# Mutations in an antibody Fv modelled against a VapC family toxin

The binder covered a largely helical surface of a type II toxin-antitoxin system VapC family toxin from Luteolibacter sp., where hydrophobic side chains lay beside a short loop and several charged residues. All structures and binding outcomes were predictions from a modelled interface, not measurements.

Target sequence: MKYALDTSVVIRLLVGDPLDLAEIALEKIRILNESGCYLWVSDLVVSEAYFALQHHYKISKLEALKALRVFLEAGTILSSGHAAVVLAKGNLASSKPGFVDLLIHSAAIEAQSQLLTCEKSAGKLADVVVLSVK

Starting Fv: VH: EVQLQQSGPELVKPGASVKISCKASGYTITYGPMNWVKQSHGKSLEWIGNISPVDGDTSYNQKFKGKATLTVDKSSTTAYMELRSLTSEDSAVYYCTRPIGLTKYFSYWGQGTTLTVSS VL: DIVMTQSHKFMSTSVGDRVSITCKASQDASNSLAWYQQKPGQSPKLLIYSTSRRLTGVPDRFTGSGSGTDFTFTISSVQAEDLAVYYCQQAYSQPRTFGGGTKLEIK

Backbone model:
């Protein structure tokens, strides 16, 4: 059996608040994992969690990236997209382009496409066309 | 349900080292770091430090840097704390404990390991 | 380090009484405070987190209040099984620090 996690579940597991709901989520994940179920998250959910950790929970960018990396590296909940690979890169908190821009770029590369962007910092990536005002 | 099982009591001589284990069971997900707490006889609890069970990243209370070393064995879901250069001041009950996620409230506790440092 | 002070090491009470245990932080801990119960021979047990939130299964007679530097744990009607040491803990900054504990004795 396959289960996709939505952002609300991922946030409970990552933040642990409220603790009661977090315990329910952990117990459900434990049961499903012990039953051999495939548990996964999309890049959309990882991206939403990334911003929610920072904006709703006031967690620094550095700590949010670390929490997401550790979450996916634990191996119980798998990335269906590019998030695990991108998060494994160093210095994401200080890098330009940032985490979500790198996810968008990875999706374009997987789709064998050029990426059109207004983000000047993405110009150093392969297969990118930066749009700018002359 | 999450259970934390610690190694048994230790009686050791001053100057020796000891390694206390904490095995997590009940699930394979390790979203909160493993923390260690010292409870001296008749005294409060002191946070020693924590370790991420995934990447082994550690954070220590400054008081315990050089005294405690935290490690983890992912394959056995076991965390370890080594205490070195033991003195009678190290005699205490030591707990492993774990929060859920990024909270810093300790939801799960081991049963404790009594360490006695005696001549 | 934020020093957590529980002013009473011992409190004596009777079944049915209301008891309040205080905890004072040396610096602002916002609302990031927990209360633990440790019964004889047992590990600490988390009862209350974020100052006032009870975990599922913790009886409503246990309440927490306060903010900043002054926090209170209250048992509205003490039961015989409440014989324990109660610890506060700030979760605001590293290192995490605990109060000295308050032993509740039942007459």
């Amino acid at each position: 059996m396959k289960y996709a996690l939505d952002t609300s579940v991922v946030i409970r597991l990552l933040v642990g608040d409220p603790l009661d709901l977090a315990e329910i989520a952990l117990e459900k994940i434990r049961i499903l994992n012990e039953s051999g179920c495939y548990l996964w998250v999309s890049d959309l959910v990882v991206s939403e969690a990334y911003f929610a950790l920072q904006h709703h929970y006031k967690i620094s960018k550095l700590e949010a990236l670390k929490a997401l990396r550790v979450f996916l590296e634990a191996g119980t909940i798998l990335s269906s997209g590019h998030a695990a690979v991108v998060l494994a890169k160093g210095n994401l908190a200080s890098s330009k382009p940032g985490f979500v821009d790198l996810l968008i770029h990875s999706a374009a590369i997987e789709a064998q496409s050029q990426l059109l962007t207004c983000e000047k910092s993405a110009g150093k990536l392969a297969d990118v066309v930066v749009l700018s005002v002359k | 349900e999450v259970q934390l099982q610690q190694s048994g009591p230790e009686l050791v001589k001053p100057g020796a080292s000891v390694k206390i284990s904490c095995k997590a069971s009940g699930y394979t997900i390790t979203y909160g770091p493993m923390n260690w707490v010292k409870q001296s006889h008749g005294k409060s609890l002191e946070w020693i430090g924590n370790i991420s069970p995934v990447d082994g990243d550690t954070s220590y209370n400054q008081k315990f840097k050089g005294k405690a070393t935290l490690t983890v064995d992912k394959s056995s879901t076991t965390a370890y704390m080594e205490l070195r250069s033991l003195t009678s001041e190290d005699s205490a009950v030591y707990y492993c404990t774990r929060p859920i996620g990024l909270t810093k409230y300790f939801s799960y506790w081991g049963q404790g390991t009594t360490l006695t440092v005696s001549s | 380090d934020i020093v957590m002070t529980q002013s009473h090491k011992f409190m004596s009470t009777s079944v049915g009484d209301r008891v309040s245990i205080t905890c004072k932080a040396s610096q602002d801990a916002s609302n990031s405070l927990a209360w633990y119960q440790q019964k004889p021979g047992q590990s600490p047990k988390l009862l209350i987190y974020s100052t006032s939130r009870r975990l599922t299964g913790v009886p409503d007679r246990f309440t927490g209040s306060g903010s900043g530097t002054d926090f209170t744990f209250t048992i509205s009607s003490v039961q015989a099984e409440d014989l324990a040491v109660y610890y506060c803990q700030q979760a605001y900054s590293q290192p995490r620090t605990f109060g000295g504990g308050t032993k509740l004795e039942i007459k």

HC and LC mark the binder's heavy and light chains, each numbered sequentially. Residues without a prefix belong to the target.

## 1. HC V54→I + HC L102→W + HC S107→H

HC V54 lay against V70, E73 and A74, and HC S107 grazed L19 and E23. HC L102 touched L14 and A67 and formed backbone hydrogen bonds with L14 and V15. When the mutant was modelled, the complex was destabilized. No reliable pose emerged. All three replacements added bulk, so crowding was a possible cause.

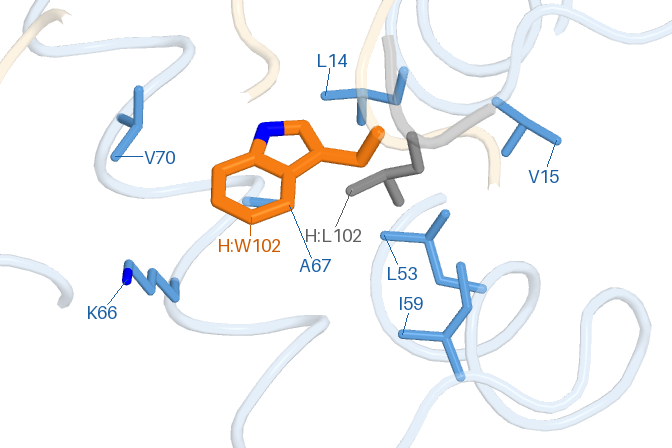
HC L102→W near L14, V15 and A67, with the old side chain gray, the new one orange and target residues blue. These views use one predicted model apiece and draw its polar contacts as dashes; only those that persist from model to model count as bonds in the text.

## 2. HC T103→S + LC T51→A

HC T103 made a backbone hydrogen bond with V15 and touched G16, D17 and L19, while LC T51 had no lasting contact. The predicted verdict for binding was essentially no change, and neither mutation was kept. Serine retained the V15 bond and G16 contact, suggesting that threonine's methyl group was dispensable.

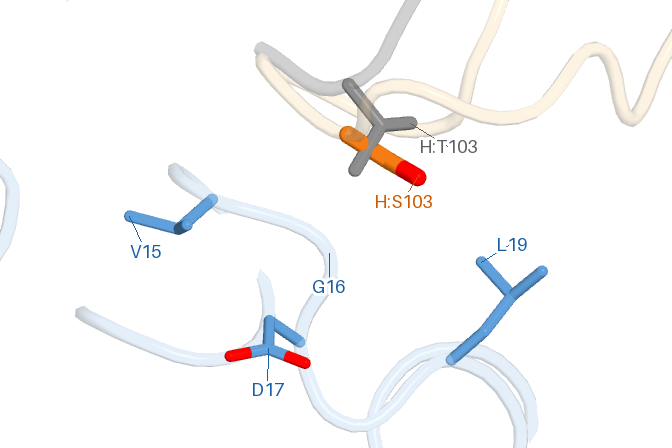
HC T103→S beside V15, G16, D17 and L19.

## 3. HC T30→N + HC Y31→V + HC T103→S

HC T30 made no persistent contact, HC Y31 rested on F71, and HC T103 bound the loop at V15. This mutant was predicted to be a much stronger binder and became the running best. HC N30 reached L26, HC V31 met V70, and HC Y108 gained contact with L26. Since HC T103→S had appeared neutral in mutant 2, a better fit of CDR-H1 against the hydrophobic helices was the likelier explanation, although no mutation was isolated.

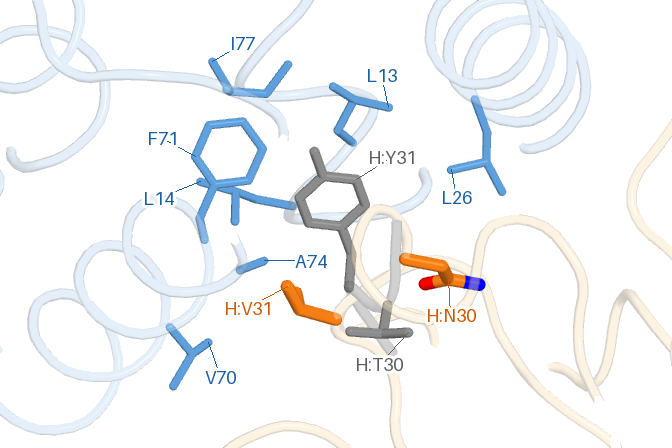
HC T30→N + HC Y31→V near L26, V70 and F71.

## 4. HC L102→V + LC T56→Y

HC L102 shared a backbone hydrogen bond with L14, and LC T56 hydrogen-bonded to D20 through both backbone and side chain. Predicted affinity sank far below the running best. HC V102 kept the L14 bond and touched V15 and I59, but LC Y56 merely leaned on D20. The lost polar bonds may have been costly, as may the shorter, branched valine.

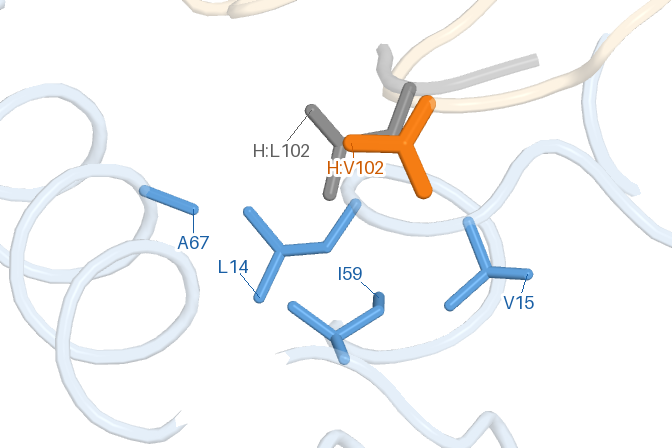
HC L102→V among L14, V15, I59 and A67.

## 5. HC T28→P + HC S52→D

HC T28 hydrogen-bonded to T76, and HC S52 had no stable partner. Swapped into the running best, the pair boosted predicted binding and was carried forward. HC P28 nestled against L26 and the target's I29, with a backbone hydrogen bond to T76. HC D52 formed a salt bridge with K66, although those from HC D55 to R69 and LC R53 to D17 disappeared. The rigid, nonpolar proline and the new charge pair could each have contributed.

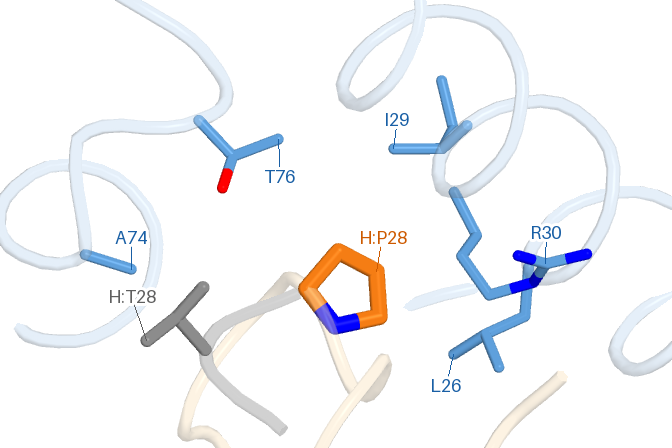
HC T28→P beside the target's L26, I29, R30 and T76.

## 6. HC I29→E + HC S103→N

HC I29 sat against L13, L26 and F71, while HC S103 bonded to the V15 backbone and touched G16. In the model, the complex was strongly destabilized. HC N103 kept those contacts and added a hydrogen bond to the G16 backbone, but HC E29 only brushed A74. The likely cause was a carboxylate replacing a side chain suited to that hydrophobic patch.

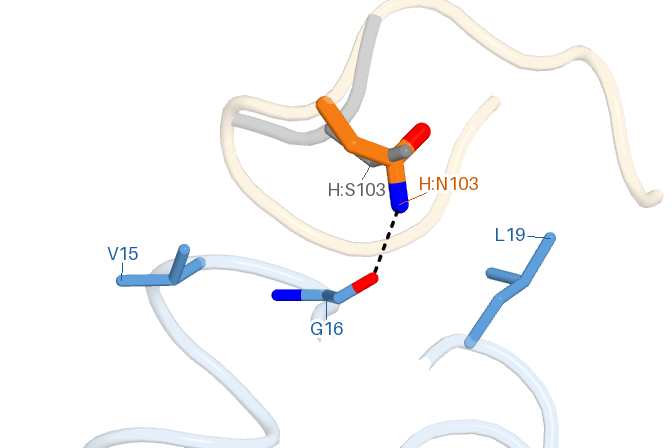
HC S103→N next to V15, G16 and L19.

## 7. HC V54→A + LC R53→P

HC V54 touched V70, and LC R53 by then only skimmed P18 and D20. The predicted verdict was an improvement, making this mutant the running best. HC A54 still reached V70, now joined by HC N30, and LC P53 had no regular contact. HC D57 lost its salt bridge with K66. These changes did not clearly explain the gain.

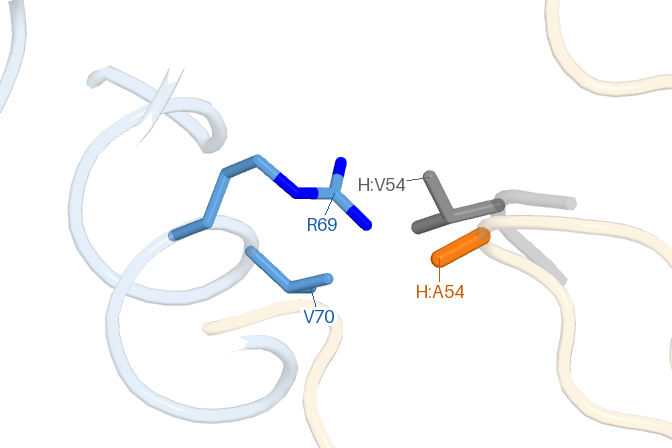
HC V54→A near R69 and V70.

## 8. HC D52→Y + HC I100→L + HC L102→P

HC D52 paired with K66, HC I100 lay across L19, A22, E23 and L26, and HC L102 bonded to the L14 backbone. The mutant was predicted to be a much weaker binder. It could not be placed reliably on the target. Tyrosine removed a complementary charge, and proline, which lacks an amide hydrogen, may have disrupted backbone pairing in CDR-H3.

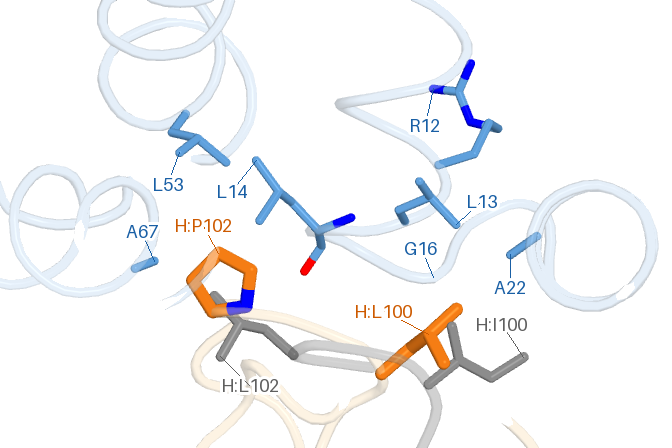
HC I100→L + HC L102→P near L13, L14, G16 and A22.

## 9. HC I100→V + HC S103→D + HC Y108→L

HC I100 spanned L19, A22, E23 and L26, HC S103 held the loop at V15 and G16, and HC Y108 touched L26. Computed affinity fell far below the running best. HC V100 gained G16 but lost A22 and E23, and HC L108 no longer reached L26. HC D103 kept the V15 bond but brought a negative charge close to D17. Repulsion and thinner packing probably both contributed.

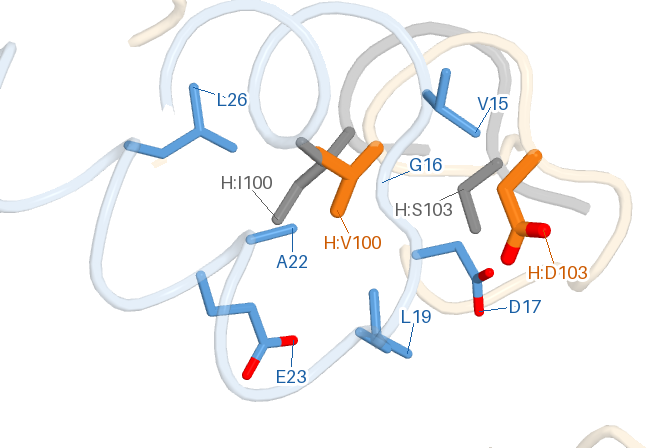
HC I100→V + HC S103→D near V15, D17, L19 and L26.

## 10. HC I100→V + HC S107→I

HC I100 covered the helix from L19 to L26, where HC S107 made only glancing contact with L19 and E23. Together, the mutations impaired predicted binding. HC V100 touched G16, L19, A22 and L26, leaving E23 to HC I107. As in mutant 9, HC Y105 lost L19, suggesting that shortening HC I100 unsettled the neighbouring packing.

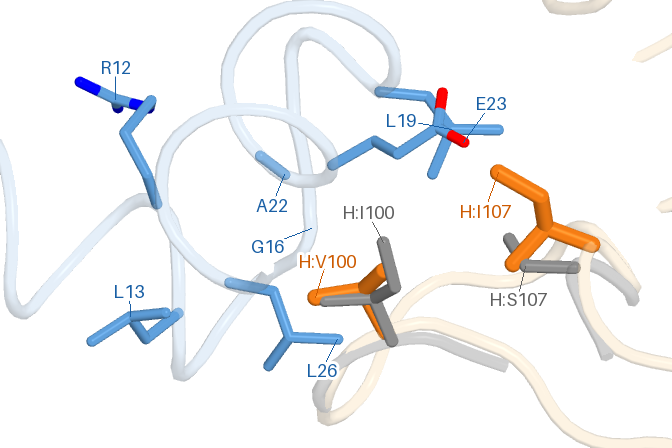
HC I100→V + HC S107→I near L19, A22, E23 and L26.

## 11. HC I29→F + LC L55→F

HC I29 occupied the patch formed by L13, L26 and F71, and LC L55 rested against L19 and E23. The modelled complex was greatly destabilized. Both phenylalanines kept these partners, and HC F29 also reached the target's I29, T76 and I77. However, HC I100 lost L26 and HC Y105 lost L19, so the larger rings may have displaced CDR-H3.

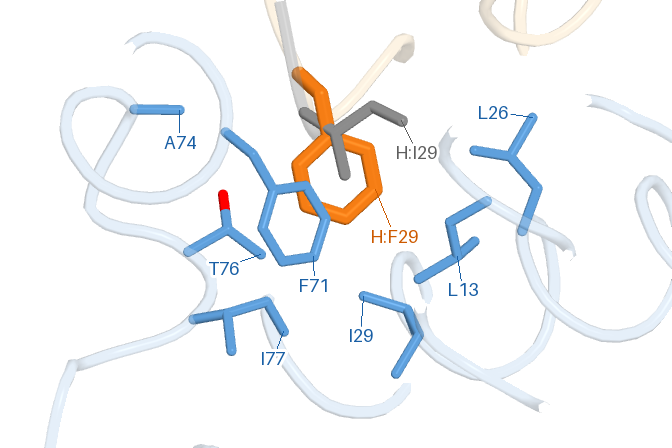
HC I29→F among L13, L26, F71, T76 and I77.

## 12. HC G26→S + HC P28→A

HC G26 lightly touched R30 and E34. HC P28 contacted the target's L26, I29, R30 and T76, with a backbone hydrogen bond to the last. The predicted verdict was a severe impairment. Neither new residue maintained a contact, and HC I29 lost F71 while HC N30 lost V70. CDR-H1 probably depended on the proline's packing and rigidity, the glycine's conformational freedom, or both.

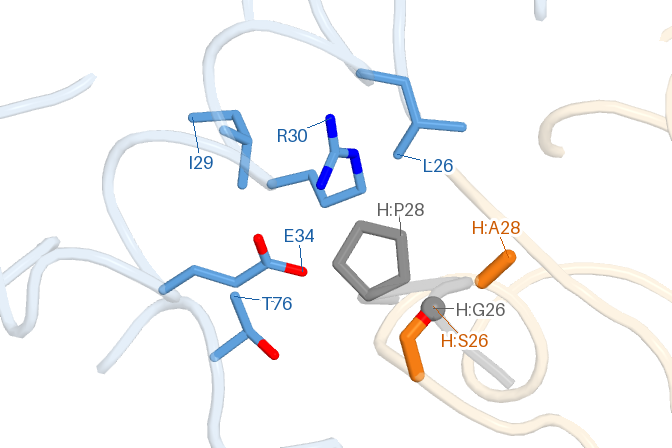
HC G26→S + HC P28→A near the target's L26, I29, R30, E34 and T76.

## 13. HC G101→E + LC L55→I

HC G101 made faint contact with L13 and L14, and LC L55 lay against L19 and E23. This mutant was predicted to bind far more weakly than the running best. The modelling gave no trustworthy pose. A charged side chain facing leucines, where glycine had needed no room, seemed the likelier cause, but the light-chain mutation could not be excluded.

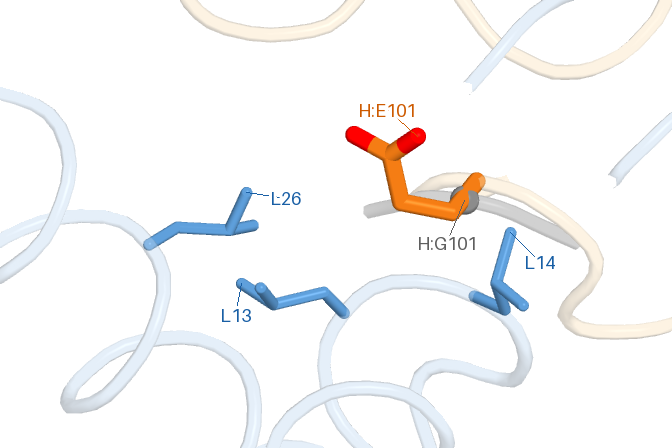
HC G101→E beside L13, L14 and L26.

## 14. HC N30→G + HC A54→N

HC N30 and HC A54 both touched V70. Predicted affinity stayed about level with the running best, which was retained. HC G30 only grazed V70 and A74, HC N54 kept the V70 contact, and HC V31 gained A67. These positions appeared tolerant, unless opposing effects cancelled.

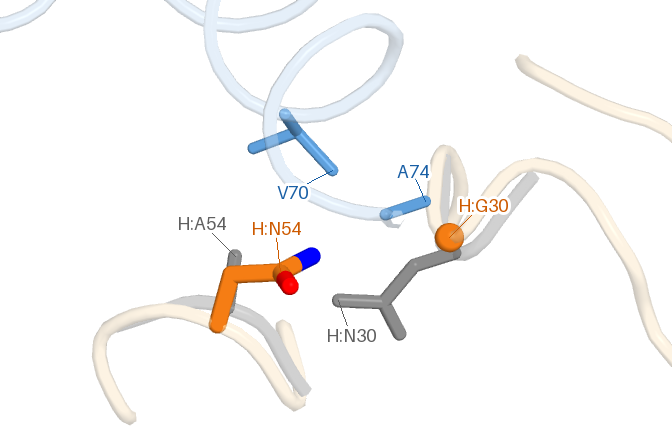
HC N30→G + HC A54→N near V70 and A74.

## The final design and the target's preferences

Mutant 7 was the best overall, with a confidently modelled interface and much stronger predicted binding than the start. It carried HC T28→P + HC T30→N + HC Y31→V + HC S52→D + HC V54→A + HC T103→S + LC R53→P.

Final Fv: VH: EVQLQQSGPELVKPGASVKISCKASGYPINVGPMNWVKQSHGKSLEWIGNIDPADGDTSYNQKFKGKATLTVDKSSTTAYMELRSLTSEDSAVYYCTRPIGLSKYFSYWGQGTTLTVSS VL: DIVMTQSHKFMSTSVGDRVSITCKASQDASNSLAWYQQKPGQSPKLLIYSTSPRLTGVPDRFTGSGSGTDFTFTISSVQAEDLAVYYCQQAYSQPRTFGGGTKLEIK

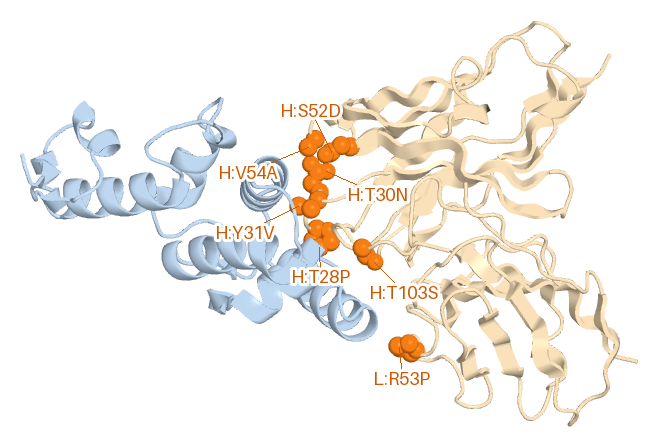
The final complex, with the target pale blue, the binder pale orange and side chains that differ from the start as orange spheres.

The predictions favored closely fitting nonpolar side chains on the target's helices: HC P28 by L26 and T76, HC I29 against L13, L26 and F71, and HC V31 against L14, V70 and F71. HC I100, HC Y105, HC Y108 and LC L55 covered the stretch from L19 to L26. The favored polar contacts were backbone bonds from HC L102 and a small, neutral HC 103 to L14 and V15, salt bridges from HC D52 and HC D55 to K66, and hydrogen bonds from LC Y49 to L19 and D20.

Because mutations were always combined, individual penalties remained inferences. The predictions argued against charge at HC 29 or HC 101, an acid facing D17, and aromatic bulk at HC 29, HC 102 or LC 55. They also favored leaving HC P28, HC I100 and HC L102 in place, since every mutant that replaced one of them fared worse.